Sequential mutation of a minibinder against a YdhG-like protein

The starting design was a helical minibinder of 93 residues, placed against a YdhG-like domain-containing protein from Actinomycetota, of which the sequence here may be a single domain. All structures and outcomes below were computed, and none was tested by experiment.

Target sequence: MPMPRRSSVDDYFDRLEEHQRPHLEQLRTLSREVAPEAREELKYNLPTYLADDGTHLWMLQNFKRHCSLRFSTEFFATQRDRVTEARFDSGAGFVKLPYDIDLPVDLLTSLMRARLGDVGAGTG

Starting design: EVEEVLGVIEAIIKTIKSKRKRRLAKRLFRRFKRKVRRLVRKAKTKEDKQRIAFEVRDMRDILLALAKGKISESVLVSQASSLIEVVDEIELN

The predicted pose of the binder on its target:
């Protein structure tokens, strides 16, 4: 029997290592909750959330010891101080989320909402 | 493509006026470029190459921000090192 057909994003989550799964699934749930109208697609082999016009909202990334919530570098630069104040490490466009530390749900929700506002600001 | 954006980055680095900042940028970019080229040799699909190019464009943006004076050397080191780690851990199809 072939496995039930799944979206490419479903396959990504099915292949996660067990220590990664709780964080990545929580990020997926949060993404759907904050942006229920966003398209969820596998881009660059990573779950990607897109606005109606195709603008990338954010992307989820799994790594060996941490995952990341990733935004454009221009947008993230405006938010970096909030991430630092919450005591999380970051890169140019992403917050690093160690698997052994509970997700900072309020921070992540705030970043996602700020990104949605940023993308909407360009519409006349 | 990847090689085109790598060339743009080299051009950006040459515009950095501070000798110390330029040397630092060159050192970080050399580490990044070596890892990127290793990935390009492994890339079999268009999607793989696009994944790599996405990260190379992020490095371009970091170095452009440095060249414009929008970020400090310490921010450059932090951001570039994080991106080097990202490239080191990319999984291709």
């Amino acid at each position: 029997m072939p496995m039930p057909r799944r979206s490419s994003v479903d396959d990504y989550f099915d292949r996660l290592e067990e220590h990664q799964r709780p964080h990545l699934e929580q990020l997926r749930t949060l993404s759907r909750e904050v942006a229920p109208e966003a398209r969820e697609e596998l881009k660059y082999n990573l779950p990607t959330y897109l606005a109606d016009d195709g603008t990338h909202l954010w992307m989820l990334q799994n790594f060996k010891r941490h995952c990341s919530l990733r935004f454009s570098t221009e947008f993230f630069a405006t938010q970096r101080d909030r991430v630092t104040e919450a005591r999380f490490d970051s890169g140019a466009g992403f917050v690093k989320l160690p698997y052994d530390i509970d997700l900072p749900v309020d921070l992540l929700t705030s970043l996602m909402r700020a990104r949605l506002g940023d993308v909407g600001a360009g519409t006349g | 493509e990847v090689e085109e954006v790598l060339g743009v980055i080299e051009a950006i680095i040459k515009t950095i006026k501070s000798k110390r900042k330029r040397r630092l940028a060159k050192r970080l970019f050399r580490r990044f470029k070596r890892k990127v080229r290793r990935l390009v040799r492994k890339a079999k699909t268009k999607e793989d190459k696009q994944r790599i190019a996405f990260e190379v464009r992020d490095m371009r943006d970091i170095l452009l921000a440095l060249a414009k004076g929008k970020i400090s050397e310490s921010v450059l080191v932090s951001q570039a090192s994080s991106l080097i780690e990202v490239v080191d851990e990319i999984e291709l199809n």

The binder sat on the target through its third and fourth helices. On helix 3, Arg51 and Phe54 lay against the target's loop residue Tyr44, and Phe54 also reached the target's Met59 and Arg70, both on strands. The binder's Glu55 and Asp58 formed salt bridges with that arginine, while Asp61 and Ile62 met the target's Thr73 and Ala92, respectively. On helix 4, Ser82, Glu85, Val86 and Glu89 covered a patch formed by the target's Phe63, Ser90, Phe94 and Lys96. Each round was compared with the best design up to that point, called the working design.

Round 1. The mutation Phe54→Met replaced the helix 3 ring that rested on the target's Tyr44, Met59 and Arg70. Predicted binding was essentially unchanged, and the starting design was retained. Methionine reached the same three residues, although the binder's Gln79 lost contact with the target's Ala92. A flexible hydrophobic chain could apparently stand in for the ring.

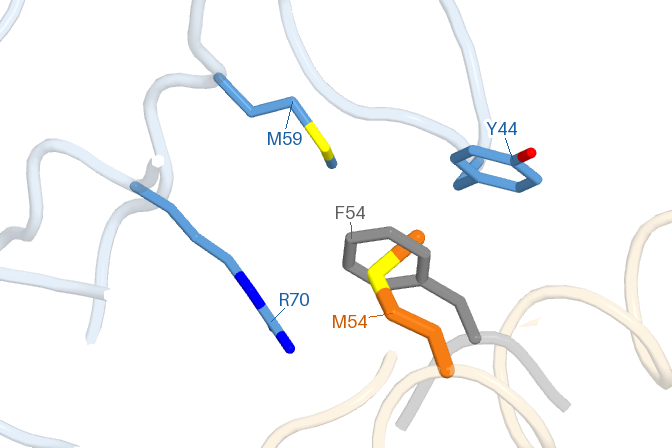
Phe54→Met beside the target's Tyr44, Met59 and Arg70, with the old side chain in gray, the new one in orange and target residues in blue. Here and below, any dashes link polar atoms that lie close in one sampled model; the text goes by what most predictions agree on, which may be fewer bonds.

Round 2. Glu47→Asp shortened a helix 3 side chain that only grazed the target's Leu42, Lys43, Tyr44 and Asn45. The variant was expected to leave affinity about where it was and was not adopted. Aspartate lay against the target's Tyr44 and hydrogen-bonded to its backbone. That bond may have done little more than repay the cost of drawing a carboxylate away from water.

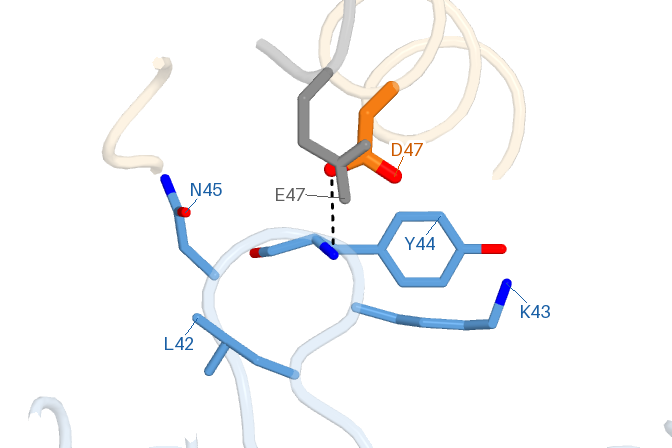
Glu47→Asp with the target's Leu42, Lys43, Tyr44 and Asn45.

Round 3. Asp58→Trp put a large aromatic group on helix 3 in place of a carboxylate paired with the target's Arg70. This was predicted to diminish binding, so Asp58 stayed. The variant could not be placed reliably on the target, leaving no new contacts to interpret. Loss of the charge, the added bulk or both could have been responsible.

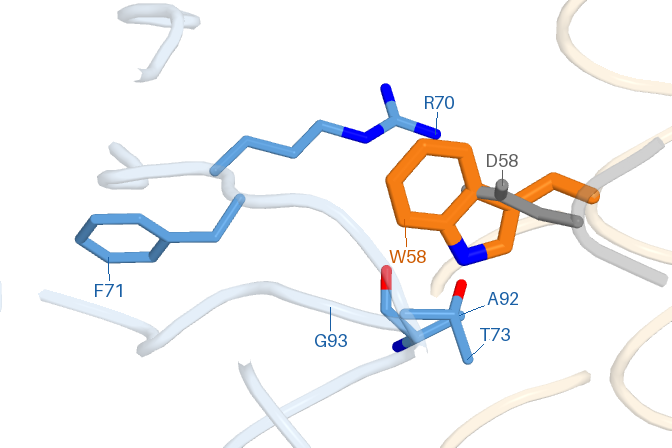
Asp58→Trp among the target's Arg70, Phe71, Thr73, Ala92 and Gly93.

Round 4. On helix 4, Ser82→Asn altered a residue that touched the target's Phe94 and hydrogen-bonded to its Lys96 and the backbone of its Ser90. The mutation was expected to enhance affinity and entered the working design. Asparagine kept all these contacts and added a hydrogen bond to the target's Asp89. Its longer side chain, which both donates and accepts hydrogen bonds, probably spanned this polar patch better than a hydroxyl could.

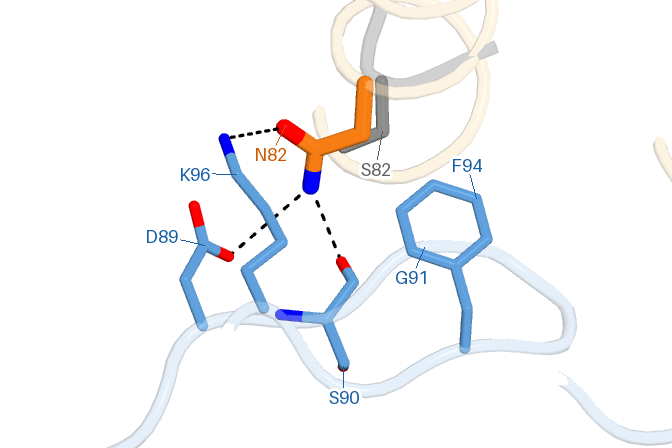
Ser82→Asn with the target's Asp89, Ser90, Gly91, Phe94 and Lys96.

Round 5. Arg51→Ile + Asn82→Trp changed both interface helices. Arg51 had leaned on the target's Tyr44, close to the like charge of its Arg70, and Asn82 had made the contacts just described. Together the mutations were predicted to diminish binding severely, and both were discarded. No dependable binding arrangement emerged. Tryptophan may have crowded a site suited to a small amide, but its effect could not be separated from that of the isoleucine.

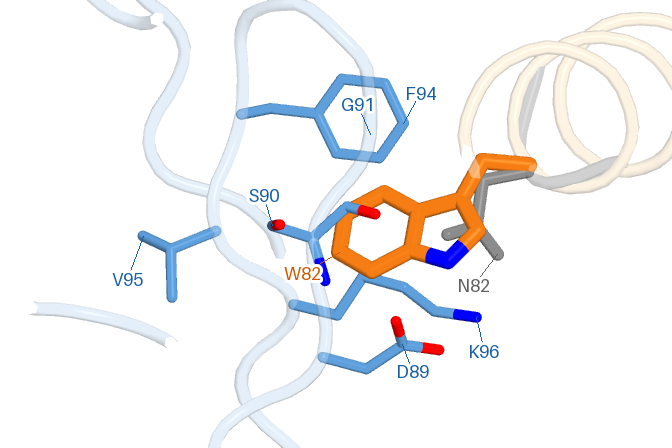
Asn82→Trp near the target's Asp89, Ser90, Gly91, Phe94, Val95 and Lys96, with the variant superimposed on the earlier design's pose.

Round 6. Phe54→Met was tried again, now alongside Asn82, with the phenylalanine still lying on the target's Tyr44, Met59 and Arg70. This time it was predicted to boost binding, and Met54 was carried forward. Methionine once more touched the same partners, so the contacts did not explain the gain. The contrast with round 1 suggested that the value of this mutation depended on the rest of the binder.

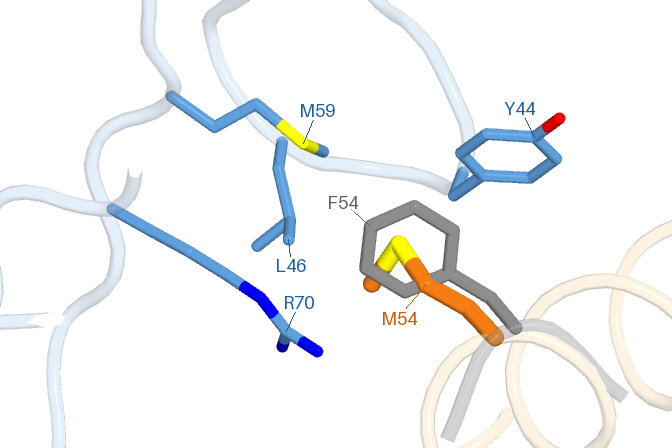
Phe54→Met with the target's Tyr44, Leu46, Met59 and Arg70.

Round 7. Asp61→Asn removed the charge from a helix 3 residue that both hydrogen-bonded to the target's Thr73 and fitted against it. Affinity was expected to be reduced, and the working design kept its aspartate. Asparagine preserved the hydrogen bond but not the close fit. A carboxylate is generally a stronger acceptor than an amide and may have held the threonine more firmly.

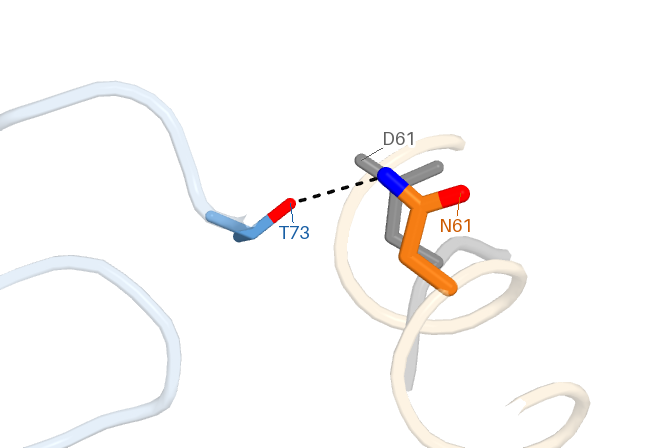
Asp61→Asn opposite the target's Thr73.

Round 8. Glu85→Gln neutralized the helix 4 residue that formed a salt bridge with the target's Lys96. The change was predicted to diminish binding and was set aside. Glutamine still reached the lysine, but through a hydrogen bond alone. Because the two side chains are nearly the same size, the missing charge attraction was the likeliest cause.

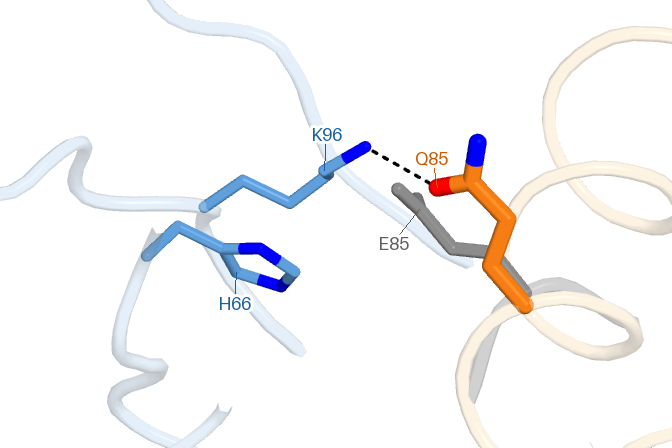
Glu85→Gln with the target's His66 and Lys96.

Round 9. Ile62→Val trimmed one carbon from the helix 3 side chain resting on the target's Ala92. It was expected to reduce affinity sharply, and isoleucine was retained. Valine scarcely reached the alanine, and the binder's Glu47 lost a hydrogen bond it had by then formed to the backbone of the target's Asn45. With so small a partner, the binder probably had to supply the length needed to close the gap.

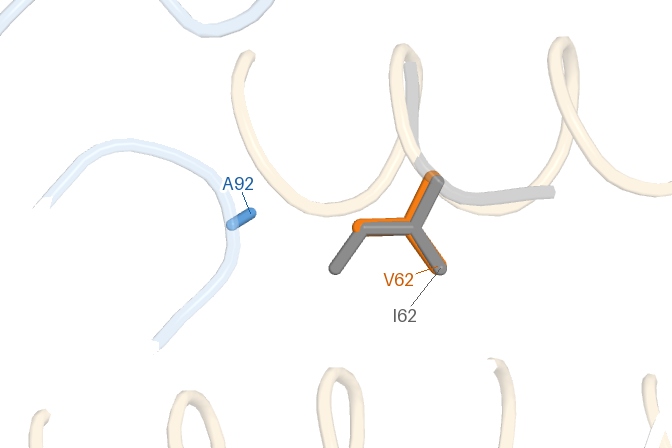
Ile62→Val facing the target's Ala92.

Round 10. Asp58→Asn exchanged the carboxylate bridged to the target's Arg70 for an amide of similar shape. Binding was predicted to be greatly diminished, and the variant was dropped. Asparagine only brushed the target's Arg70 and Thr73, while the binder's Met54 lost its packing on the former and Asp61 on the latter. Taken with round 3, this suggested that the negative charge itself anchored this stretch of helix 3.

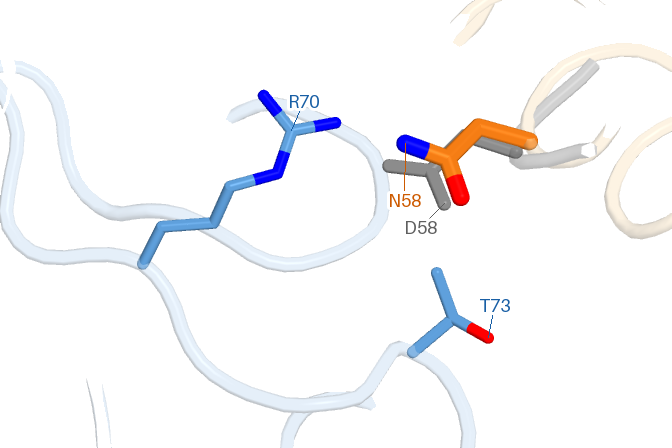
Asp58→Asn with the target's Arg70 and Thr73.

Round 11. Ser72→Thr added a methyl group to a binder loop residue that had no persistent contact with the target. No appreciable change in affinity was expected, and the working design stood. Threonine likewise stayed clear of the interface. The bond from the binder's Glu47 to the target's Asn45 backbone vanished here too, which implied that its loss was not the main cause of the result in round 9.

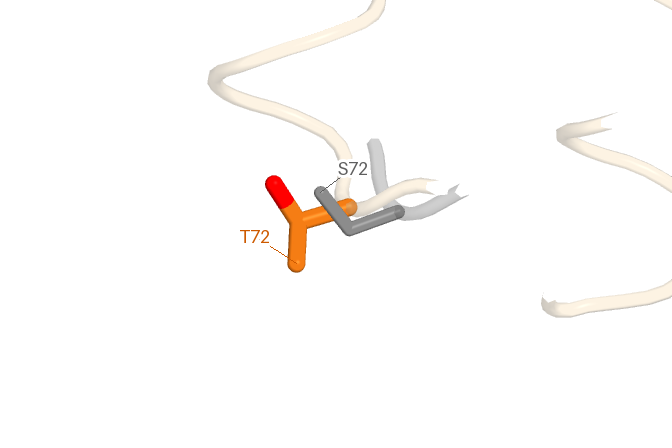
Ser72→Thr, with no target residue near enough to be drawn.

Round 12. Glu47→Leu + Gln50→Val replaced two polar helix 3 residues that lay against the target's Tyr44, with Glu47 also bonded to the backbone of its Asn45. The pair was predicted to boost binding substantially and became part of the working design. Both new side chains packed on the tyrosine, Leu47 also touched the asparagine, and the binder shifted on the target. The binder's Arg51 now hydrogen-bonded to the Asn45 backbone and no longer sat near the target's Arg70. Met54 traded the target's Met59 for Leu46, Asp58 gained contact with the target's Gly91, and Gln79 left the target's Ala92. Nonpolar cover for the tyrosine ring and relief of the repulsion between arginines plausibly both helped, although this round could not divide the credit between the mutations.

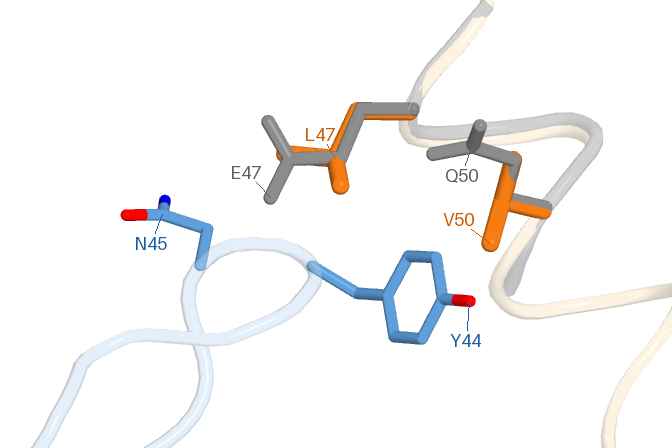
Glu47→Leu + Gln50→Val at the target's Tyr44 and Asn45, with the preceding binder superimposed on the new pose.

Round 13. Asn82→Ser restored the original residue where asparagine now lay against the target's Asp89 and bonded to its Ser90 backbone. The reversion was expected to reduce affinity markedly, so Asn82 remained. Serine kept the backbone bond but fell short of Asp89. On helix 3, Leu47 left the target's Tyr44, Arg51 switched from the target's Asn45 to Asn62, Met54 regained the target's Met59, and Asp58 lost the target's Gly91. Asparagine therefore seemed to steady the placement of the whole binder.

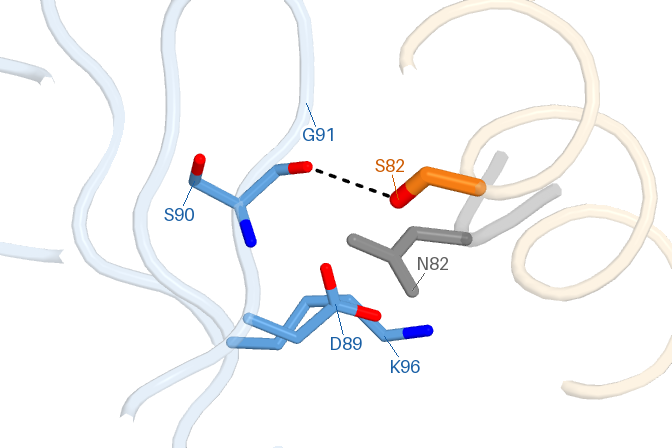
Asn82→Ser with the target's Asp89, Ser90, Gly91 and Lys96.

Round 14. Asp61→Asn + Ser81→Thr combined a change to the partner of the target's Thr73 with one at a helix 4 position lacking any stable target contact. A large loss of binding was predicted, and neither mutation was kept. Neither new residue engaged the target consistently, and the binder's Leu47, Arg51 and Asp58 lost their respective contacts with the target's Tyr44, Asn45 and Gly91. Round 7 made Asn61 the likelier cause, though a contribution from Thr81 could not be excluded.

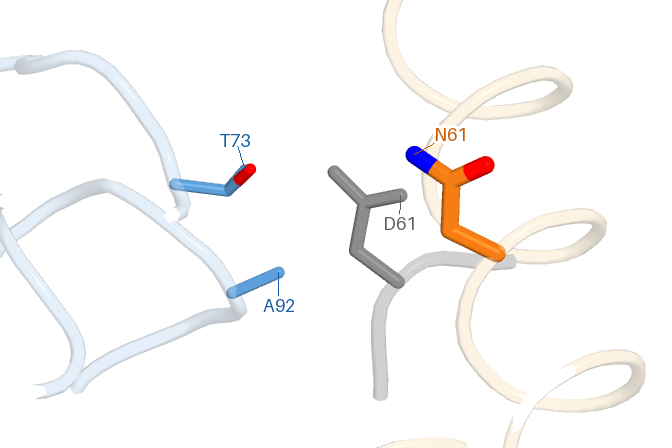
Asp61→Asn near the target's Thr73 and Ala92.

Round 15. Asn82→His + Ile90→Phe introduced two rings. Asn82 had contacted the target's Asp89 and Ser90, and Ile90, in a loop after helix 4, had rested on the target's Phe63. The combination was expected to reduce affinity considerably and was not taken up. Histidine touched and hydrogen-bonded to Asp89 but missed the Ser90 backbone, while phenylalanine stayed on Phe63. The binder's Met54 gained contact with the target's Tyr44, but Arg51, Asp58 and Glu89 lost contacts with the target's Asn45, Gly91 and Phe63, respectively. Either larger side chain might have displaced the binder.

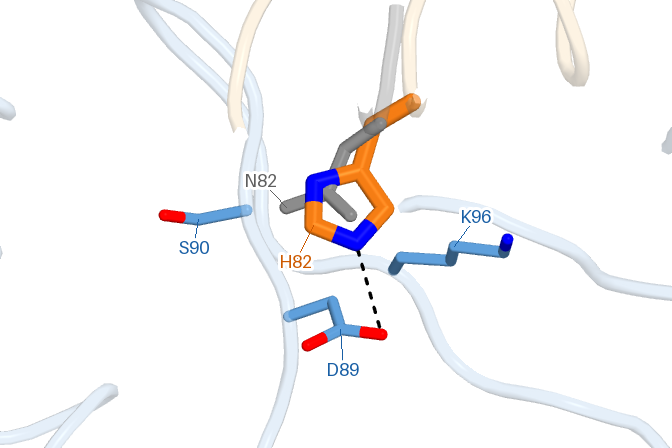
Asn82→His with the target's Asp89, Ser90 and Lys96.

Round 16. Val50→Gln returned a polar residue to a helix 3 position packed against the target's Tyr44, leaving Leu47 in place. This was predicted to diminish binding strongly, and valine was kept. Glutamine still touched the tyrosine, but the rearrangements of round 12 were undone. The binder's Arg51 left the target's Asn45 and again approached its Arg70, Met54 moved from the target's Leu46 back to Met59, Asp58 lost the target's Gly91, and Gln79 regained the target's Ala92. The compact valine thus appeared necessary for the shifted pose, which Leu47 alone did not sustain.

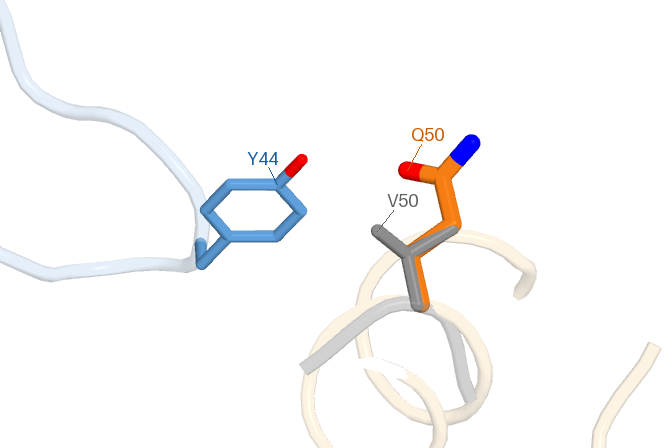
Val50→Gln at the target's Tyr44, with the preceding binder superimposed on the new pose.

The best design overall was that of round 12, carrying Glu47→Leu + Gln50→Val + Phe54→Met + Ser82→Asn. It was expected to enhance affinity greatly over the starting design, and its interface was modelled with confidence.

Final design: EVEEVLGVIEAIIKTIKSKRKRRLAKRLFRRFKRKVRRLVRKAKTKLDKVRIAMEVRDMRDILLALAKGKISESVLVSQASNLIEVVDEIELN

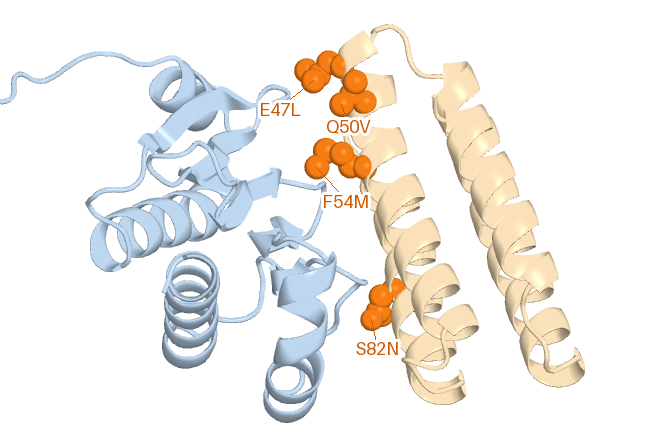
The whole final complex, with the target in pale blue, the binder in pale orange and the side chains that differ from the start as orange spheres.

On helix 3, the predictions favored a small hydrophobic residue at position 50 against the target's Tyr44, accompanied by Leu47, whose own contribution was not isolated. The preferred pose directed the binder's Arg51 to the target's Asn45 backbone, away from Arg70, and laid Met54 on the target's Leu46 and Arg70. That arginine called for negative charge, above all from Asp58, with Glu55 as an untested second partner. Aspartate was also favored at position 61, facing the target's Thr73, and the full reach of isoleucine at position 62, facing its Ala92.

On helix 4, the predictions favored asparagine at position 82, spanning the target's Asp89 and Ser90, and glutamate at position 85, paired with its Lys96. The binder's Leu83, Val86 and Ile90 together covered the target's Phe94 and Phe63, and Glu89 formed a salt bridge with the target's Arg65, although none of these was mutated alone. The changes to avoid, on the computed evidence, were neutralizing the acids at 58, 61 or 85, shortening the side chains at 62 or 82, and restoring glutamine at 50. Large rings were also disfavored at 58 and, less certainly because other mutations accompanied them, at 82.